Substitutions in a nanobody against a Bacteroidota ATPase

The target was an ATPase from a Bacteroidota bacterium, possibly a single domain of it: MGTIKQEHFIKAPAEDIYNALVNPFAIELWSGYPARMSEEEGSEFEIWEGDIAGRNLKFEKNRMIQQEWYFGEQEESSVVTIWLYKEKKGTRIKLEHTHVPDSEMEEMEKGWKRYYFDALKHYFEE

The starting nanobody, numbered sequentially rather than by an antibody scheme: DVQLVESGGGLVHPGGSLRLSCAASGRTSTLNIMGWFRQAPGKDREFVAAIHLVTGRTYYADSVQGRFTISRDNDKNSVYLQMNSLKPEDTAVYYCAAKSIVGLPISSPEGRYWGRGTQVTVSS

This is the structural model for those sequences.
Amino acid sequence: MGTIKQEHFIKAPAEDIYNALVNPFAIELWSGYPARMSEEEGSEFEIWEGDIAGRNLKFEKNRMIQQEWYFGEQEESSVVTIWLYKEKKGTRIKLEHTHVPDSEMEEMEKGWKRYYFDALKHYFEE
Amino acid sequence: DVQLVESGGGLVHPGGSLRLSCAASGRTSTLNIMGWFRQAPGKDREFVAAIHLVTGRTYYADSVQGRFTISRDNDKNSVYLQMNSLKPEDTAVYYCAAKSIVGLPISSPEGRYWGRGTQVTVSS
């Protein structure tokens, strides 16, 4: 089990980025795939048309989301936390993804950058 | 490192039923999705059905919705496809498929482990 930590910067308000992470219609626009998502603690979600599934754990409006992501049936929950920090010219984003199975670490690290944050950045910055 | 073995194919008349099985072995602990694709002669491999191994949620191609039912038995690392009301256009080789998170939707054939396939023939 490993932990992934990344930091990204997007030239958009934190409020807009937060909405893009919790609104299923926005998720489809930036990810390119249907999503099931709600801003409700305990709710299950899907993104990438079911490729990624999990459960929402906590929300701090415009500042943080926290989710469990499923990697088969594991003894310990894999937890994603995304923090948004307002800055003068945009938003700094910090990712922490704990309890990632060792066999998944390399692809998950690349996927966060390539399929998630690069797509989100493109959506806001063109 | 994941092996998938299908069974249950055969010949059946239109309107009939078959039940396919797929057993997974090897490094199965991080698999999220198991399901079925099919390939008719001269056509591309197409998505049929899938089940999420953690949530139990099911997914179906429009062409089989209401006629096919996918189910799982996690104790046996197996999934089953009950195919009812079979039509000649369901004739194909049916492949079991499995994946973890790969950054591609459930309907994409890429990034999968595959079985060898089992023939289903629906003929009058």
């Amino acid at each position: 089990m490993g932990t992934i930590k990344q930091e990204h910067f997007i030239k958009a308000p934190a409020e807009d980025i937060y909405n893009a992470l919790v609104n299923p219609f926005a998720i489809e626009l930036w990810s390119g795939y249907p999503a099931r998502m709600s801003e409700e603690e305990g709710s299950e979600f899907e993104i990438w048309e079911g490729d990624i599934a999990g459960r929402n754990l906590k929300f701090e409006k415009n500042r943080m989301i926290q989710q469990e992501w499923y990697f088969g049936e594991q003894e310990e929950s894999s937890v994603v936390t995304i923090w948004l920090y307002k800055e003068k010219k945009g938003t700094r984003i910090k990712l922490e993804h704990t309890h990632v199975p060792d066999s998944e670490m390399e692809e998950m690290e690349k996927g966060w950058k390539r399929y998630y944050f690069d797509a989100l950045k493109h959506y806001f910055e063109e | 490192d994941v092996q998938l073995v299908e069974s249950g194919g055969g010949l059946v008349h239109p309107g009939g039923s078959l039940r396919l099985s797929c057993a997974a072995s090897g490094r199965t602990s991080t698999l999220n999705i198991m399901g079925w694709f099919r390939q008719a002669p001269g056509k591309d491999r197409e998505f049929v059905a899938a089940i999420h191994l953690v949530t139990g949620r099911t997914y179906y191609a429009d062409s089989v919705q209401g006629r096919f039912t996918i189910s799982r038995d996690n104790d046996k690392n197996s999934v089953y496809l009950q195919m009812n009301s079979l039509k000649p256009e369901d004739t194909a080789v049916y492949y079991c498929a499995a994946k973890s998170i790969v950054g591609l939707p459930i309907s994409s054939p890429e990034g999968r482990y595959w079985g060898r396939g089992t023939q289903v023939t629906v003929s009058s």

All structures and binding outcomes described here were computationally predicted, not measured.

The first mutant was N32Y+L53E. Asn32 in CDR1 hydrogen-bonded to the backbone of target Tyr70 and Gly72, while Leu53 in CDR2 grazed target Glu73. The mutant was predicted to perform far worse than the incumbent, then the starting design. It could not be placed reliably on the target. Tyrosine may have crowded the target loop, or the new glutamate may have been repelled by Glu73.

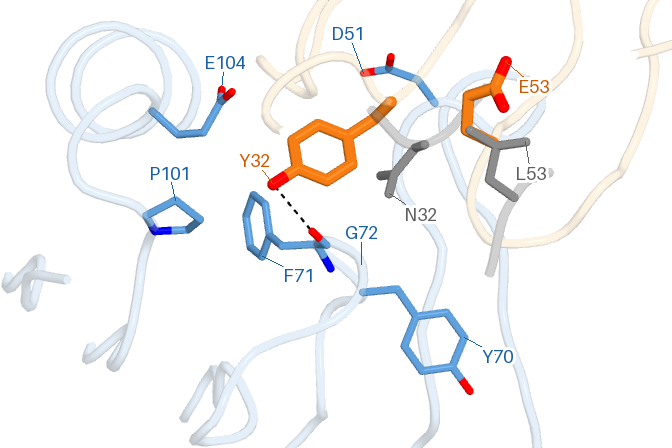
N32Y+L53E near target Tyr70, Phe71 and Gly72, with old side chains gray, new ones orange and target residues blue. Only one of the repeated predictions is pictured each time, with dashes for its possible hydrogen bonds; the text follows the consensus of the predictions, so the two can differ.

L31I+R57I changed Leu31, which brushed target Gly72, and Arg57 in CDR2, which lay against target Arg36 and formed a salt bridge with target Glu46. Predicted binding was far weaker. Ile31 remained peripheral and Ile57 hardly reached either partner, making the lost salt bridge the likelier cause.

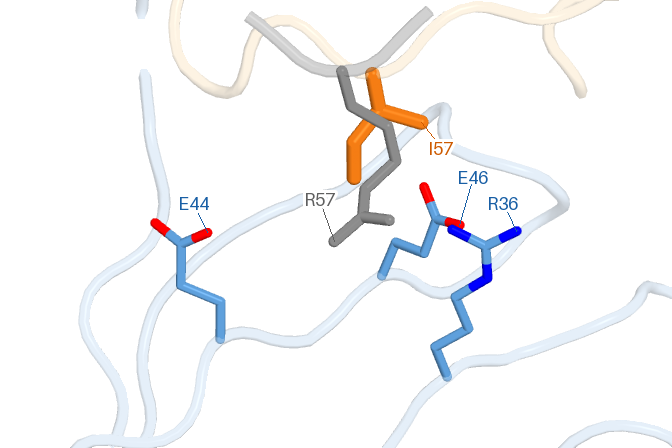
R57I with target Arg36, Glu44 and Glu46.

T55H+P105Y replaced Thr55 in CDR2, resting on target Tyr70, and Pro105 in CDR3, resting on target Tyr33 and Glu49. The modelled interface was far poorer than the incumbent's. No dependable binding arrangement emerged; either larger ring might have been too bulky.

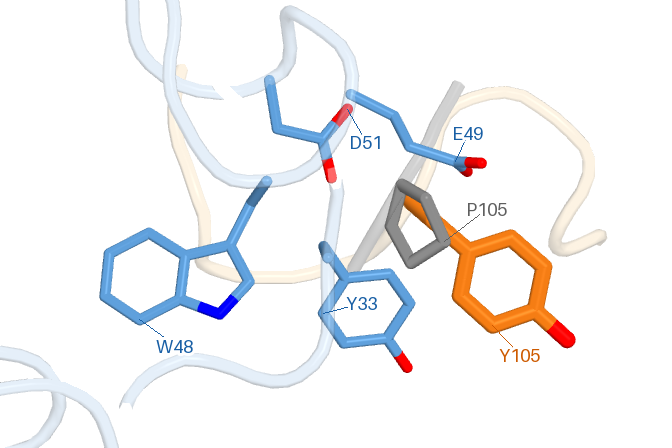
P105Y with target Tyr33, Trp48, Glu49 and Asp51.

R112Y altered a CDR3 arginine with no persistent target contact. This mutant was predicted to perform better and became the incumbent. Tyr112 made no lasting contact either, so the contacts did not explain the gain.

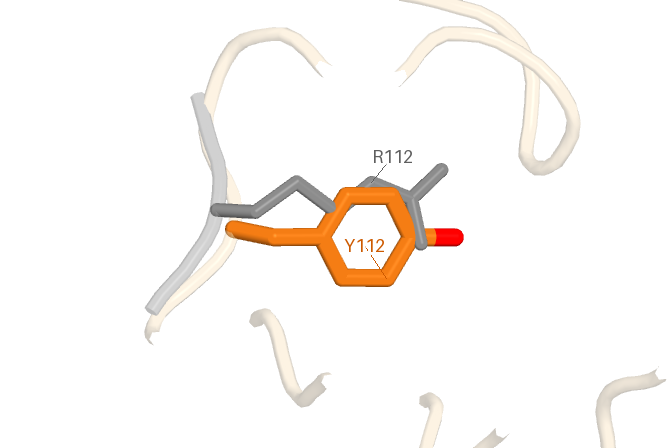
R112Y, with no target residue near enough to draw.

Y59D replaced a CDR2 tyrosine that lay against target Glu46 and hydrogen-bonded to it. The mutant was expected to bind less strongly than the incumbent. Asp59 lost those contacts and only skimmed target Glu49. A negative charge probably suited this acidic patch poorly.

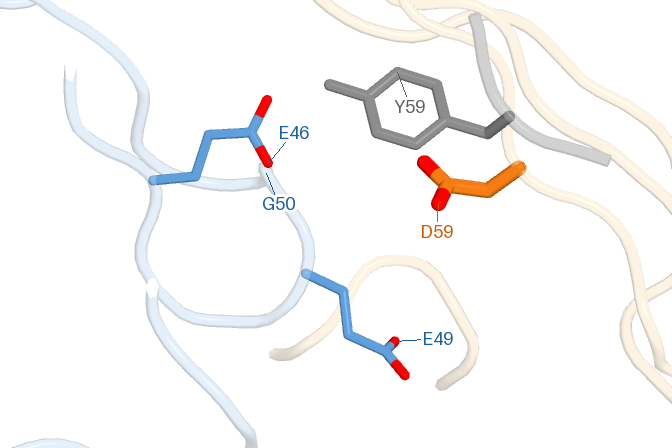
Y59D with target Glu46, Glu49 and Gly50.

N32I exchanged the asparagine that bonded to the backbone of target Tyr70 and Gly72 and also touched target Phe71. Its interface was predicted to be far worse. Ile32 packed against target Asp51 and Phe71, but its side chain could not hydrogen-bond. Nonpolar contact apparently could not replace the amide's hold on that loop.

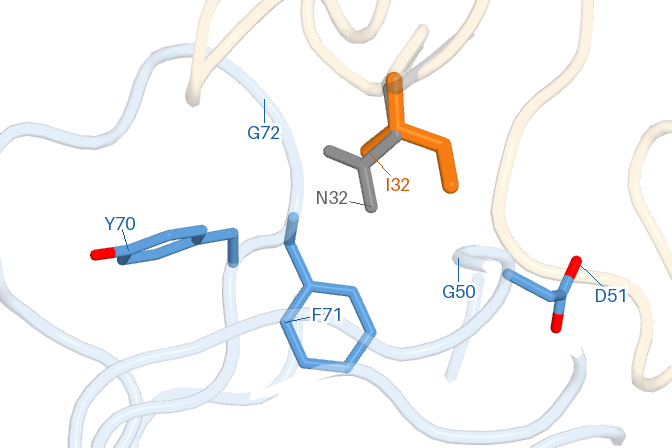
N32I with target Asp51, Tyr70, Phe71 and Gly72.

L31I+N32H changed the same asparagine along with Leu31, at the edge of target Gly72. In the model, it performed far worse than the incumbent. Ile31 stayed marginal, and His32 bonded to the backbone of target Asp51 instead of Tyr70 and Gly72. Polarity alone seemed insufficient without asparagine's geometry.

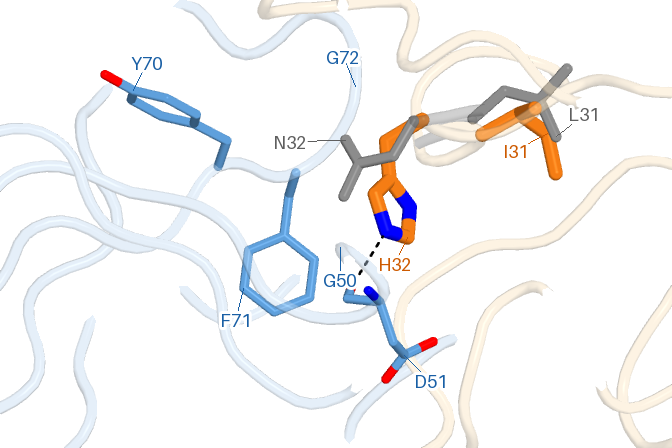
L31I+N32H with target Asp51, Tyr70, Phe71 and Gly72.

V102T+I106V changed two CDR3 residues: Val102, whose backbone bonded to target Asp51, and Ile106, which lay on target Gly50. Predicted binding was stronger, and both substitutions were carried forward. Thr102 kept the backbone bond and added one from its hydroxyl to Asp51. Val106 stayed on Gly50 and gained a backbone-to-backbone bond with target Glu49. Either could have helped, with threonine offering the carboxylate a partner while preserving valine's shape.

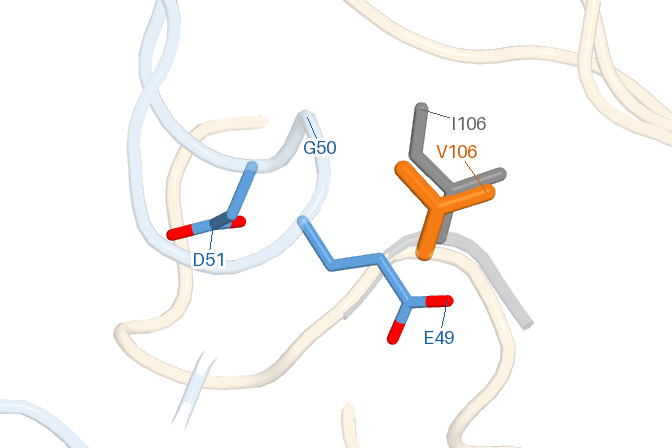
I106V with target Glu49, Gly50 and Asp51.

G103V+L104F enlarged two CDR3 residues. Gly103 made backbone hydrogen bonds to target Trp48 and Asp51, both of which Leu104 only brushed. The modelled interface was about equal to the incumbent's, which stayed. Val103 packed against target Trp48 and Tyr115 but lost the bond to Trp48, perhaps an even trade. Phe104 remained peripheral.

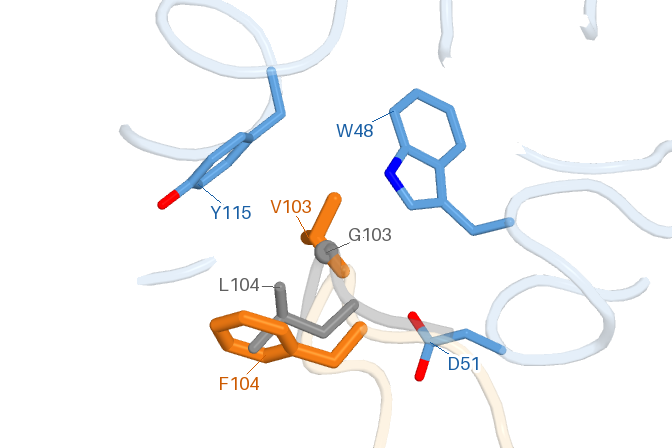
G103V+L104F with target Trp48, Asp51 and Tyr115.

R57Y+P105E replaced the arginine paired with target Glu46 and the proline on target Tyr33 and Glu49. The mutant was predicted to perform far worse. Tyr57 still touched target Arg36 but could form no salt bridge. Glu105 hydrogen-bonded to Tyr33 yet brought its charge close to Glu49, and binder Val106 lost its backbone bond there. Both substitutions plausibly worsened the charge match.

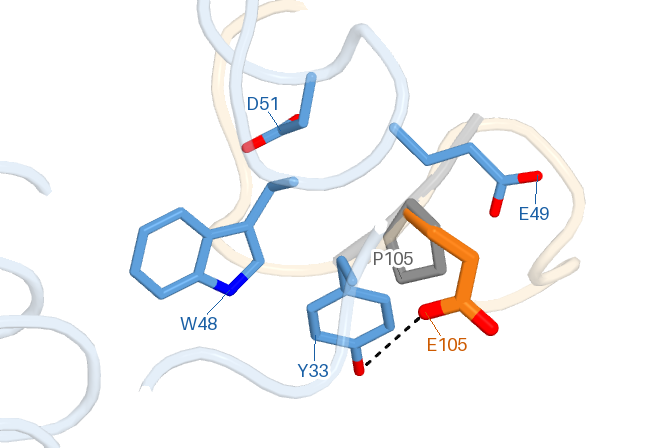
P105E with target Tyr33, Trp48, Glu49 and Asp51.

I33T+Y59R changed Ile33 in CDR1, which skimmed target Gly50, and Tyr59, which contacted target Glu46 and Gly50. It was expected to bind about as strongly as the incumbent and was not kept. Thr33 remained marginal, while Arg59 lay against target Glu49. The tyrosine's hydrogen bond thus looked dispensable, consistent with charge having contributed to the Y59D result.

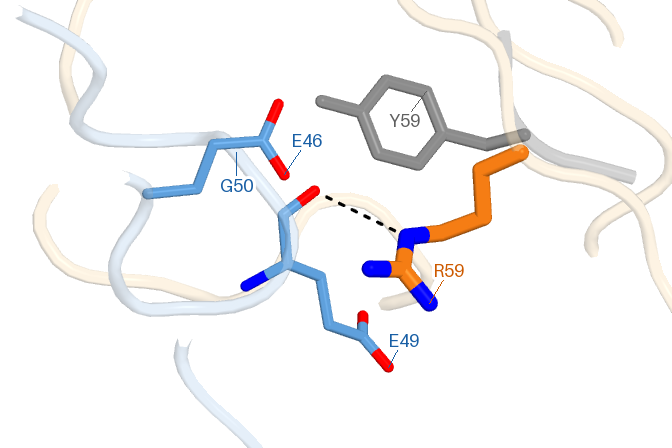
Y59R with target Glu46, Glu49 and Gly50.

T102S+P105A trimmed the threonine bonded to target Asp51 and the proline against target Tyr33 and Glu49. The predicted interface was worse. Both new residues kept their predecessors' partners, but binder Val106 lost its backbone bond to Glu49, suggesting a subtle change in the loop.

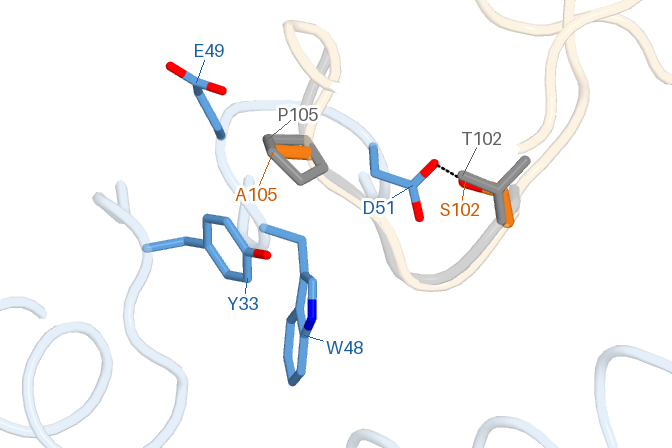
T102S+P105A with target Tyr33, Trp48, Glu49 and Asp51.

T102S alone removed just the methyl group from that Asp51-bonded threonine. It performed on par with the incumbent in the prediction, and Thr102 stayed. Ser102 kept both hydrogen bonds, so the methyl seemed unnecessary. This pointed to P105A in the preceding loss, possibly because proline's rigidity held CDR3 in shape.

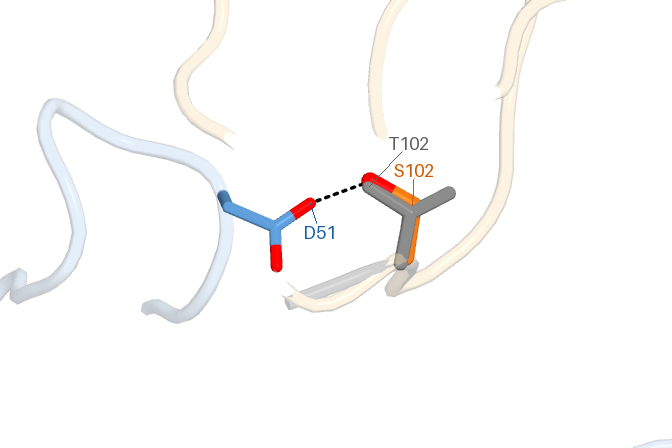
T102S with target Asp51.

T30S+L104F changed Thr30 in CDR1, which touched target Pro101 and hydrogen-bonded to target Glu104, and binder Leu104, which grazed target Trp48 and Asp51. Predicted binding was essentially unchanged, and neither was adopted. Ser30 touched target Phe71 instead of Pro101 and kept the hydrogen bond, so a hydroxyl appeared sufficient. Phe104 again made only glancing contact.

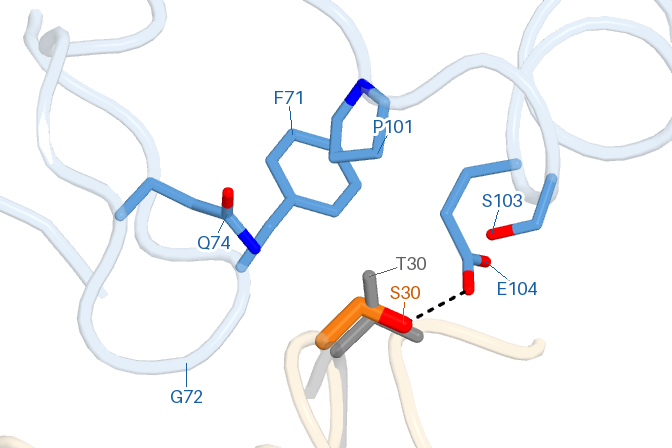
T30S with target Phe71, Pro101 and Glu104.

R27K+G103R replaced Arg27 in CDR1, lightly touching target Ser103, and binder Gly103, backbone-bonded to target Trp48 and Asp51. The computed interface roughly matched the incumbent's, which was retained. Lys27 had no stable contact. Arg103 kept both bonds and reached target Trp48, Ile52, Trp69, Gly111 and Tyr115. There was evidently room, but the cost of burying a charge in this hydrophobic pocket may have offset the packing.

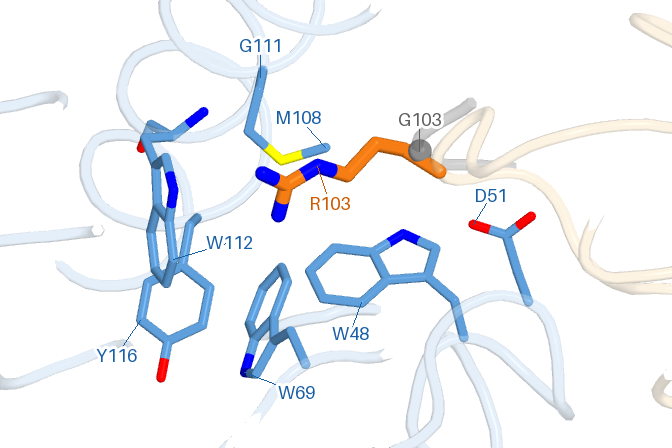
G103R with target Trp48, Asp51, Trp69, Met108 and Gly111.

N32M+P105I replaced the asparagine holding the backbone of target Tyr70 and Gly72 and the proline on target Tyr33 and Glu49. The mutant was predicted to perform far worse. The model found no reliable placement, in keeping with earlier losses involving both positions, though their shares could not be separated.

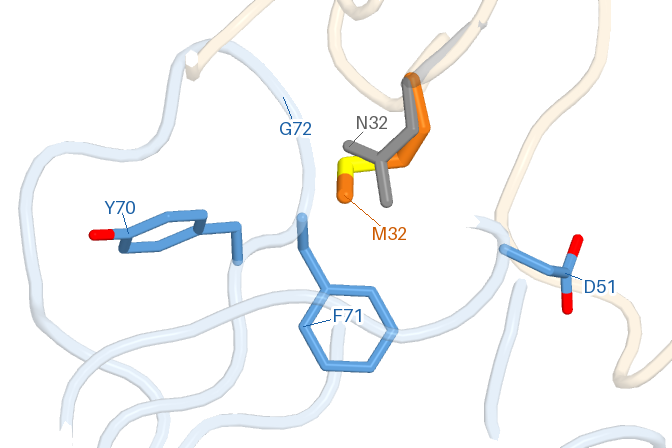
N32M with target Asp51, Tyr70, Phe71 and Gly72.

G103F+L104H changed the glycine backbone-bonded to target Trp48 and Asp51 and the leucine that brushed them. It was predicted to bind more strongly and became the incumbent. Phe103 kept both bonds and packed against target Trp48, Ile52 and Trp69 and the helical residues Met108, Gly111, Tyr115 and Tyr116. His104 lay against Tyr115 and hydrogen-bonded to it. A large, uncharged ring plausibly suited the pocket better than valine or arginine, but neither substitution was tested alone.

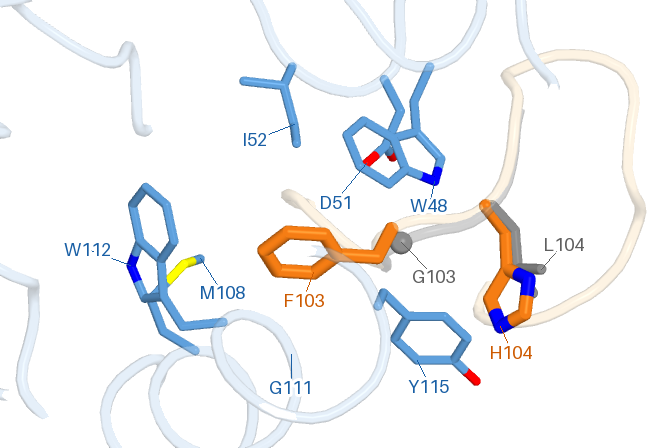
G103F+L104H with target Trp48, Ile52, Met108 and Tyr115.

The best design overall carried V102T+G103F+L104H+I106V+R112Y and was predicted to be far better than the start, with a confidently modelled interface: DVQLVESGGGLVHPGGSLRLSCAASGRTSTLNIMGWFRQAPGKDREFVAAIHLVTGRTYYADSVQGRFTISRDNDKNSVYLQMNSLKPEDTAVYYCAAKSITFHPVSSPEGYYWGRGTQVTVSS

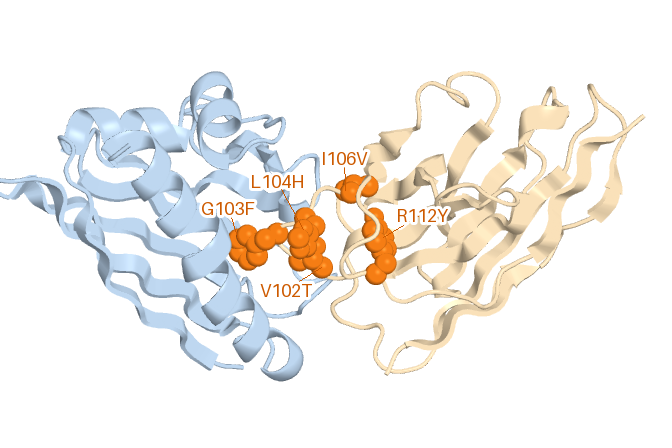
The whole final complex, with the target pale blue, the binder pale orange and side chains that differ from the start as orange spheres.

For this target, the predictions favored keeping binder Asn32 on the backbone of the target's Tyr70 to Gly72 loop and Pro105 against target Tyr33 and Glu49. They also supported keeping Arg57 paired with target Glu46, although it was never changed alone. Small hydroxyl side chains suited binder positions 30 and 102, facing target Glu104 and Asp51 respectively. Binder Lys99, paired with Asp51, and Ile101, against target Ile52, Phe71 and Met108, were also part of the interface but went untested.

The predicted gains all came from CDR3: Thr102 with Val106, Tyr112 for unexplained reasons, and an aromatic Phe103 in the target's hydrophobic pocket together with His104 bonding to target Tyr115. The predictions argued against replacing Asn32 or Pro105, giving up the salt bridge at 57, or placing acidic side chains near target Glu46 and Glu49.